A galectin from Perciformes poses an awkward chemical problem: like other members of its sugar-binding family, it offers a shallow, largely polar surface. Aromatic and aliphatic side chains lie among charged ones, so a binder must cover the greasy patches while satisfying polar groups that would otherwise bond to water.

Target sequence: METNNSLKPYFTAHCSQQHFLVRTSHVTSLTNQKQEQTETIPFRKELEEGLAVGRSITIKGVTNHTAQSLYVNLRVPDSSDIALHLNACLKKKVFVRNSFISGCWGPEETKLDSFPFTEGGYFEMIVLCESRQFRVAVNGQHQLDYKHRVQDLRRITQLEVLGDATLHAVNIL

Starting minibinder, 66 residues: MSPSERERRRQRRREVIPLLHWAAMILRRVRRALAAGAGGGELEDVRDDLDQVILILEMSIRILNE

Backbone model:
């Protein structure tokens, strides 16, 4: 379903060799994003073949007017482990990051220059998987880096979104 | 129950475990604040913490009922 897009219009003749390499990681259509679909929370999506360096997750939505928290989890489903727990607490304007590994929450990370969410406000969050860390941006502005605590990125195979928001789109590249 | 139904139920339980641990952590923080004689702004923090626990439990119930 999501892998049927042709990439010929996006490649020149000298790029045709790259086309056959790209087909294993095809990005489903971002070509027509005018009519975003509302997604239900709790939202879950498989990360096919797990995470890898260079993969990114884009989450677009609107927080509820009385929103207390928005949560984003990157899970290891063959266990209870959470490789990255993002908790945006709108009341306290704190953006908590942590991991749940082997039955325990680790140390919280909370350092932040400015809180990027507003009650009832639109947001676009991007989580980029880098070699040593996740990089998170909201509304086009970098917010935080989070060093990997779960090292085997291939085991991170599920995205989950919880909390007080209406999701318009979730794209995984 | 089919094998795939059993696996989905096990997975939902695994998903809820961290949420319940988190709720318990918040409740222990609340208990410490109340034992120390919380008042004023600290009571507002306790109320916010309790609201968060309620949300976590509601989310956990929803996950388990899927």

All structures here were computed, and every change in binding reflects how a structure prediction model rated the variant's interface, with nothing measured. Each round made swaps in the two-helix binder and compared the result with the parent, the best design up to that point.

## Round 1: positions 15 and 19

For Glu15Asp + Leu19Met, the predicted outcome was a large loss of affinity. On the first helix, Glu15 had formed a salt bridge with target Arg44, and Leu19 had rested against target Leu162. A shorter acid and a more flexible hydrophobe may have fitted less well, but the variant could not be placed reliably. The parent was kept.

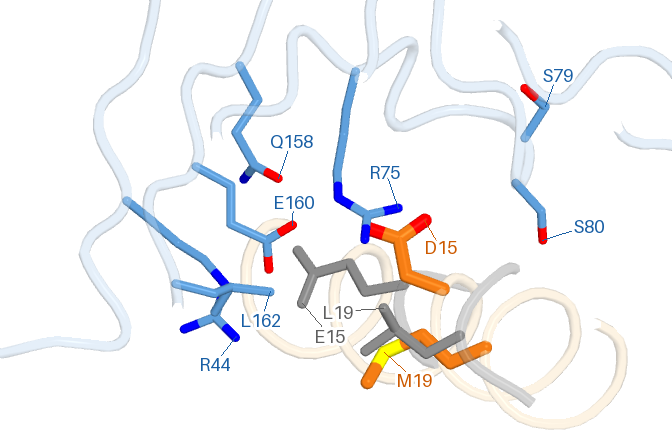
Glu15Asp + Leu19Met overlaid on the parent's pose near target Arg44, Arg75 and Leu162, with old side chains gray, new ones orange and target residues blue. The close-ups each come from a single predicted structure, whose polar contacts are dashed; the text counts only contacts that most of the models share.

## Round 2: positions 52 and 66

The short version for Gln52His + Glu66Gln: worse predicted binding. Gln52, on the second helix, had hydrogen-bonded to target Tyr71, while the terminal Glu66 had paired with target Arg44. Neutralizing that acid or stiffening the hydrogen-bonding side chain could have been responsible, though the pose was uncertain. Neither swap was retained.

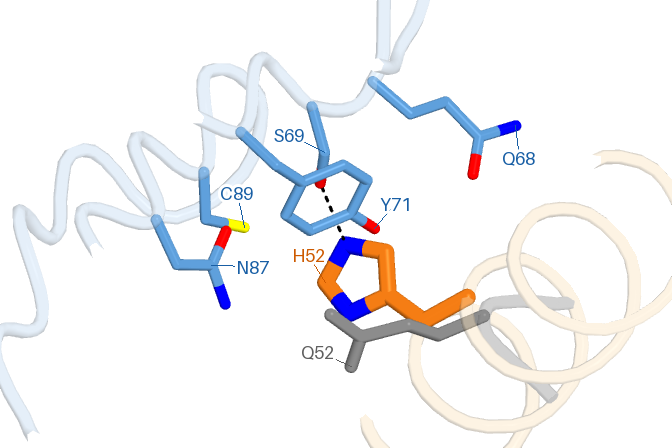
Gln52His beside target Gln68, Tyr71 and Asn87.

## Round 3: positions 14, 55 and 62

The Arg14Gln + Leu55Asn + Arg62Trp mutant was expected to bind less avidly than the parent, which stayed. Arg14 had lain against target Asp78 and Ser79, Leu55 against target Tyr71, and Arg62 against target Pro42. A polar asparagine plausibly covered the tyrosine ring poorly, but no dependable structure emerged to check this.

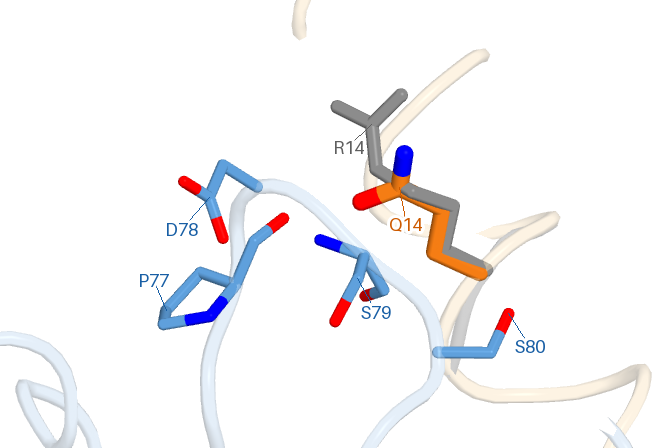
Arg14Gln overlaid on the parent's pose near target Asp78, Ser79 and Ser80.

## Round 4: positions 18, 49 and 51

For Pro18Glu + Asp49Gln + Asp51Thr, the prediction was a steep drop in affinity. Pro18 had nestled among target Ser80, Ile82, Phe100 and Trp105, a mostly nonpolar setting ill suited to a charge. The aspartates had formed salt bridges with target Lys92 and Lys91, respectively. With no credible pose to separate these effects, the parent stood.

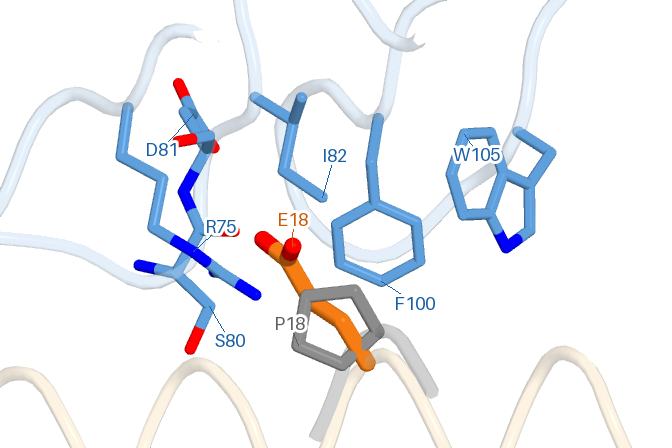
Pro18Glu overlaid on the parent's pose near target Ile82, Phe100 and Trp105.

## Round 5: positions 22, 45 and 62

In brief, Trp22Ser + Asp45Gln + Arg62Val gave much worse predicted binding and was dropped. Trp22 had spread across target Tyr71, His85, Asn87 and Trp105, an area serine could hardly cover. Asp45 had only grazed target Lys92, and Arg62 had met target Pro42. The missing indole was the likeliest cause, although the binder's placement was unresolved.

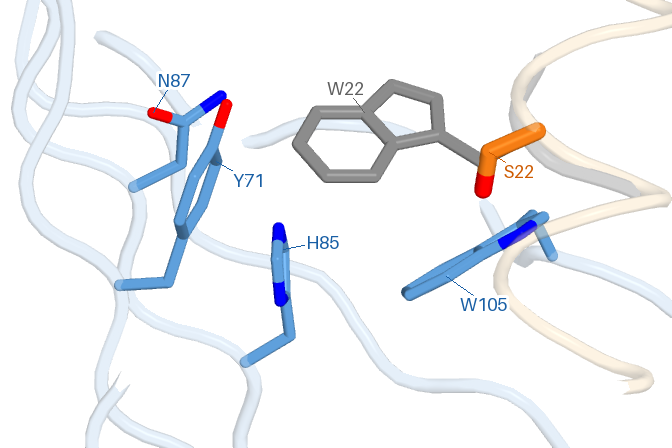
Trp22Ser overlaid on the parent's pose near target Tyr71, His85, Asn87 and Trp105.

## Round 6: positions 52 and 59

The Gln52Glu + Met59Gln mutant was expected to bind far more avidly than the parent. Glu52 kept the hydrogen bond to target Tyr71, added one to target Asn87 and touched target Gln68. Gln59 left Tyr71, stayed against target Leu162 and bonded to the backbone of target Gly163.

Binder Leu55 also reached target Ser69, Gly163 and Asp164, while binder Trp22 drew away from Tyr71 and Asn87. A carboxylate accepts hydrogen bonds through both oxygens, which probably suited this polar patch, but the credit belonged to the pair. Both swaps went forward.

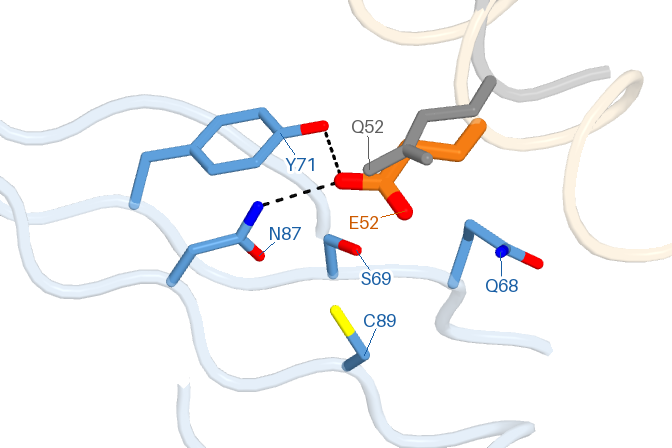
Gln52Glu beside target Gln68, Tyr71 and Asn87.

## Round 7: positions 15, 51 and 52

For Glu15Tyr + Asp51Tyr + Glu52Val, the computed outcome was a large loss of affinity. Valine could not reproduce Glu52's hydrogen bonds, and tyrosine could not form Glu15's salt bridge. Asp51 by now only brushed target Gln68. No trustworthy pose showed which change mattered, and the parent remained.

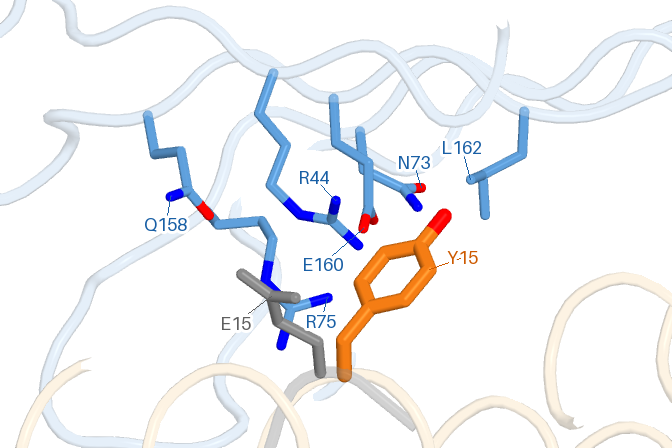
Glu15Tyr overlaid on the parent's pose near target Arg44, Arg75 and Glu160.

## Round 8: positions 14, 51 and 62

The short version for Arg14Ile + Asp51Ser + Arg62Lys: better predicted binding. Ile14 kept the backbone hydrogen bond to target Ser80 and now leaned on that residue as well as target Ser79. Ser51 and Lys62 made the same contacts as their predecessors, while binder Trp22 regained target Tyr71 and Asn87. These small shifts did not clearly explain the gain. The variant became the parent.

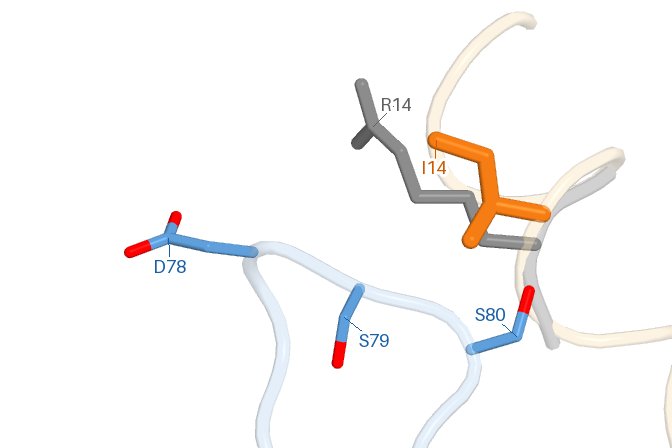
Arg14Ile beside target Asp78, Ser79 and Ser80.

## Round 9: positions 18 and 62

The Pro18Ala + Lys62Glu mutant was expected to bind far less avidly than the parent and was discarded. Alanine offered less surface to target Ile82, Phe100 and Trp105 than the proline ring had, and glutamate reversed the charge beside target Pro42. Either might have mattered, since the pose was too uncertain to read.

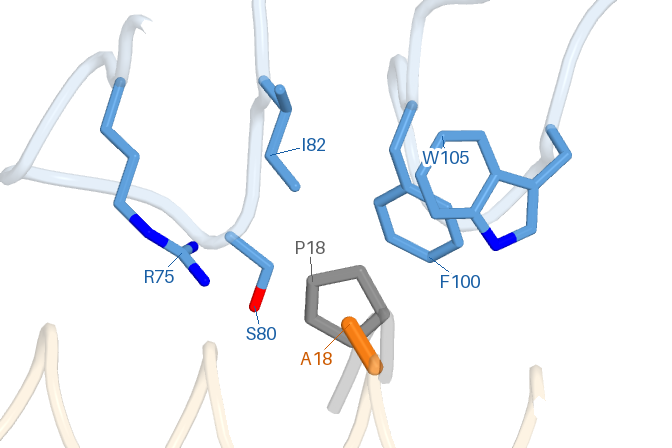
Pro18Ala overlaid on the parent's pose near target Ile82, Phe100 and Trp105.

## Round 10: positions 11 and 15

For Gln11Asn + Glu15Arg, the predicted outcome was a severe loss of affinity. Gln11 had scarcely reached target Ser79, whereas Glu15 had sat against target Arg44 and Arg75. Another positive charge there would presumably be repelled, though no reliable pose confirmed it. The parent was unchanged.

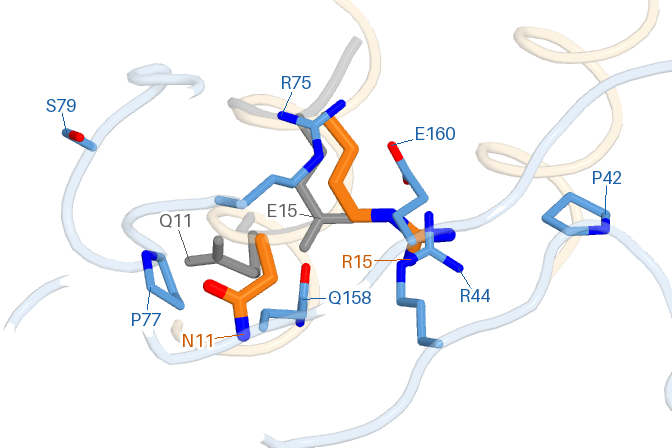
Gln11Asn + Glu15Arg overlaid on the parent's pose near target Arg44, Arg75 and Ser79.

## Round 11: positions 52 and 62

Put briefly, Glu52Met + Lys62Arg gave much worse predicted binding. Met52 touched target Cys89 in place of hydrogen-bonding to target Gln68, Ser69 and Tyr71. Arg62 found no stable partner, and binder Leu19 lost target Leu162. Since arginine had occupied position 62 in earlier parents, the broken polar network seemed the likelier cause. Both swaps were set aside.

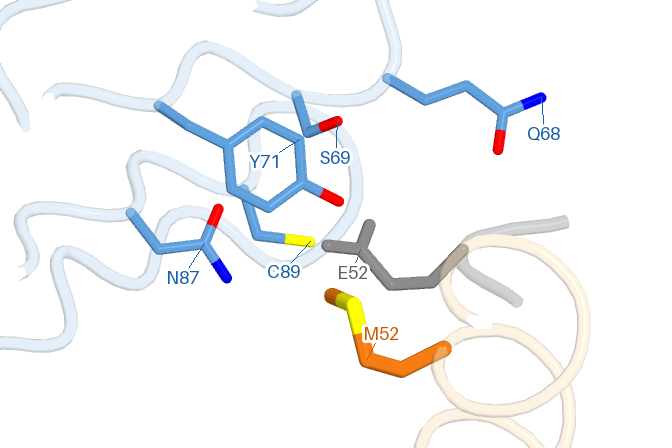
Glu52Met beside target Gln68, Ser69, Tyr71 and Cys89.

## Round 12: positions 14, 25 and 59

The Ile14Arg + Met25Lys + Gln59Thr mutant was expected to bind more avidly than the parent. Lys25 exchanged methionine's contact with target Trp105 for a salt bridge to target Glu108. Binder Trp22 also met Glu108, leaving target Tyr71, His85 and Asn87. Thr59 kept target Leu162 but lost the bond to target Gly163, and the restored Arg14 still bonded through its backbone to target Ser80. The new charge pair may have outweighed the losses, though it was never tested alone. All three swaps were carried forward.

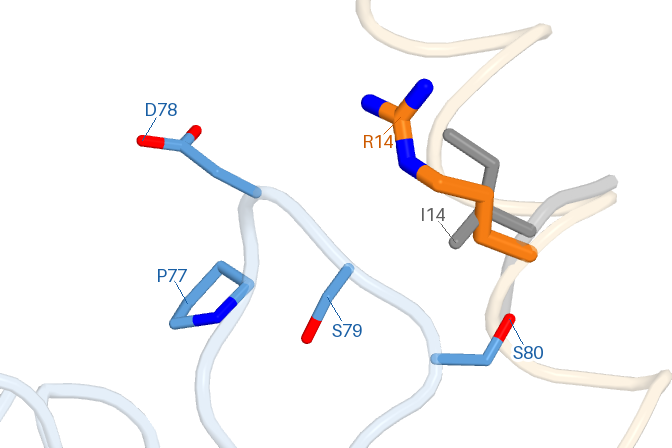
Ile14Arg beside target Pro77, Ser79 and Ser80.

## Round 13: positions 25, 52 and 62

For Lys25Met + Glu52Met + Lys62Ala, the prediction was a large fall in affinity. The methionines removed the groups that had bonded to target Glu108 and to target Gln68, Ser69, Tyr71 and Asn87, while alanine shortened the reach toward target Pro42. Lost polar pairing was a reasonable inference, but the binder had no convincing placement. The parent stayed.

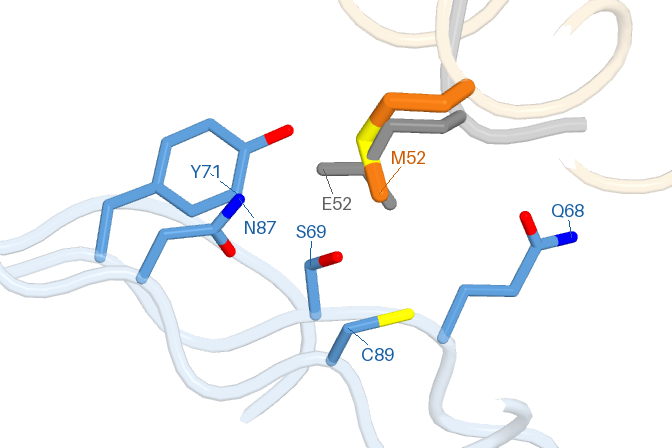
Glu52Met beside target Ser69, Tyr71 and Asn87.

## Round 14: positions 12, 55 and 62

The short version for Arg12Lys + Leu55Pro + Lys62Ala: far worse predicted binding. Leu55 had fitted among target Gln68, Ser69, Tyr71, Gly163 and Asp164, of which proline kept only Gln68. Lys12 and Ala62 lost hold of target Arg44 and Pro42, respectively. Proline probably both underfilled the space and strained the second helix. Nothing was carried forward.

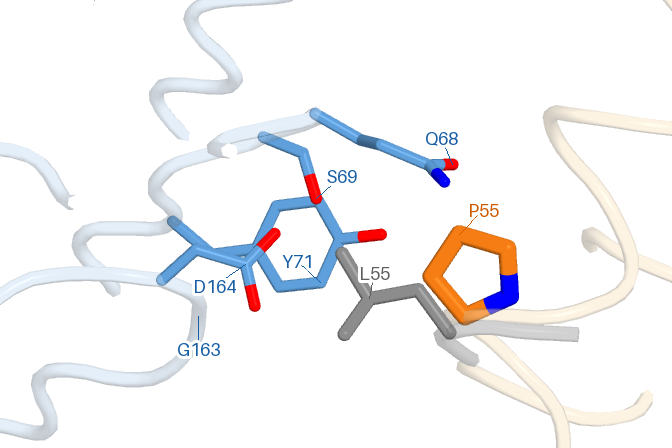
Leu55Pro beside target Gln68, Tyr71 and Gly163.

## Round 15: positions 11, 12 and 66

The Gln11Trp + Arg12Tyr + Glu66Asp mutant was expected to bind less avidly than the parent, which was retained. Trp11 reached target Gln158 but gave up glutamine's hydrogen bond to the backbone of target Pro77. Tyr12 removed a like charge near target Arg44 yet hardly touched it. Asp66 kept the salt bridge to Arg44 but lost target Pro42. The lost contacts apparently outweighed any relief from repulsion.

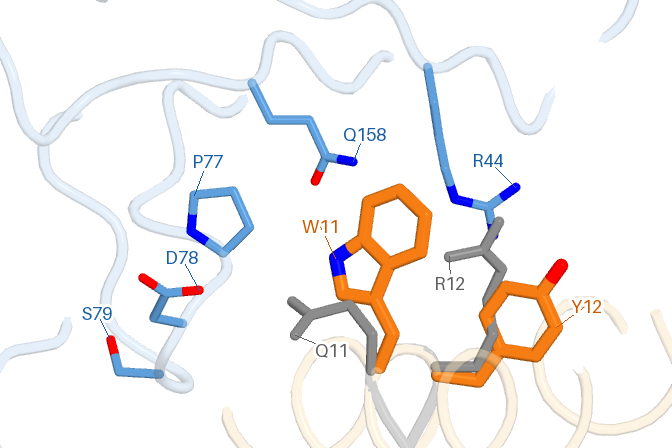
Gln11Trp + Arg12Tyr beside target Arg44, Pro77 and Gln158.

## Round 16: positions 15 and 49

For Glu15Tyr + Asp49Gln, the predicted outcome was a large loss of affinity. Tyr15 lay against target Arg44 and Arg75 and hydrogen-bonded to target Gln158, but the salt bridge to Arg44 was gone. Gln49 lost the one to target Lys92, and binder Glu52 lost its bond to target Gln68. A new pairing of binder Arg29 with target Glu108 evidently did not compensate, and the parent stood.

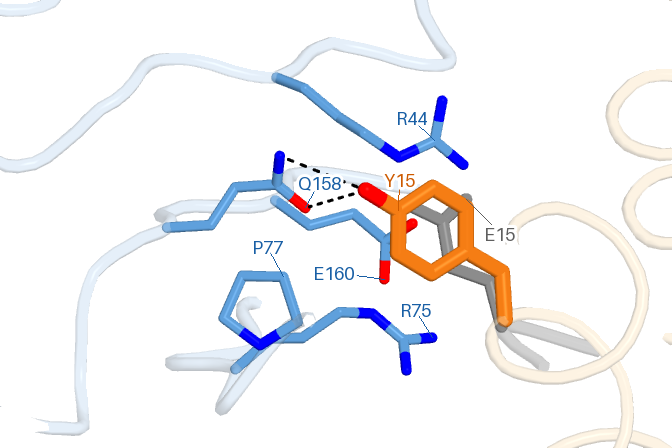
Glu15Tyr beside target Arg44, Arg75 and Gln158.

## Round 17: positions 51, 55 and 62

In short, Ser51Asp + Leu55Ala + Lys62Arg gave much worse predicted binding and was dropped. Asp51 and Arg62 had both appeared in earlier parents, so suspicion fell on Ala55, probably too small to fill leucine's place between target Tyr71 and Gly163. The pose was too doubtful to confirm this.

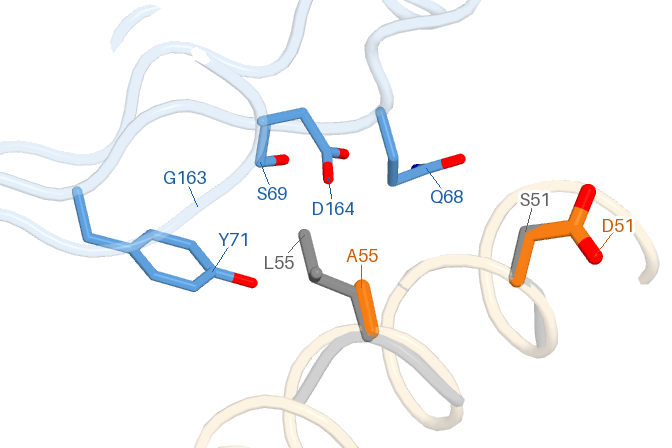
Ser51Asp + Leu55Ala overlaid on the parent's pose near target Gln68, Tyr71 and Gly163.

## Round 18: positions 15 and 21

The Glu15Phe + His21Ile mutant was expected to bind about as avidly as the parent, which was kept. Phe15 gave up the salt bridge but lay against target Arg44, Arg75, Pro77 and Gln158, and it removed a like charge near target Glu160. Ile21 touched target Phe100 as histidine had. The salt bridge thus seemed dispensable in this combination, hinting that Asp49Gln or the tyrosine hydroxyl had contributed to the loss in round 16.

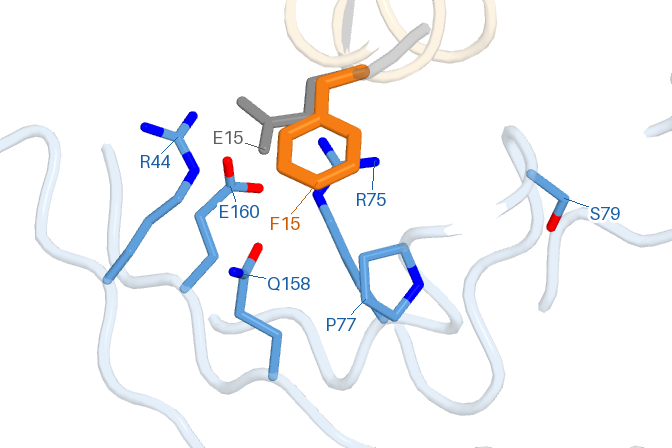
Glu15Phe beside target Arg44, Arg75, Pro77 and Gln158.

## What the target asks of a binder

The best design came from round 12. It differed from the start by Met25Lys + Asp51Ser + Gln52Glu + Met59Thr + Arg62Lys, with far better predicted binding and a confidently modelled interface.

Final sequence: MSPSERERRRQRRREVIPLLHWAAKILRRVRRALAAGAGGGELEDVRDDLSEVILILETSIKILNE

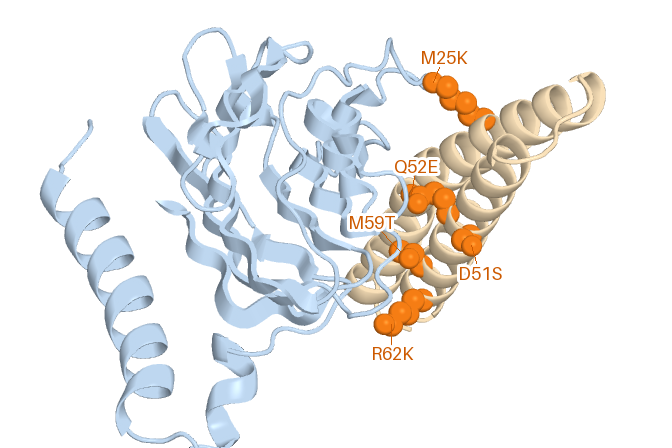
The final complex, with the target pale blue, the binder pale orange and side chains that differ from the start as orange spheres.

Because swaps always came in groups, each preference remains an inference. On the binder's first helix, the predictions favor compact, nonpolar Pro18 against target Ile82, Phe100 and Trp105, a large aromatic at 22 against Trp105, and Lys25 opposite target Glu108. On the second, they favor Glu52 bonding to target Gln68, Ser69, Tyr71 and Asn87, a full-sized leucine at 55, and Asp49 opposite target Lys92. Around target Arg44 they favor Glu66 and Glu15, although Phe15 was tolerated alongside Ile21. Binder positions 14, 51 and 59 appeared more forgiving.

The predictions argue against arginine at 15, an acid at 18, serine at 22, a hydrophobe at 52, and a small, polar or helix-breaking residue at 55.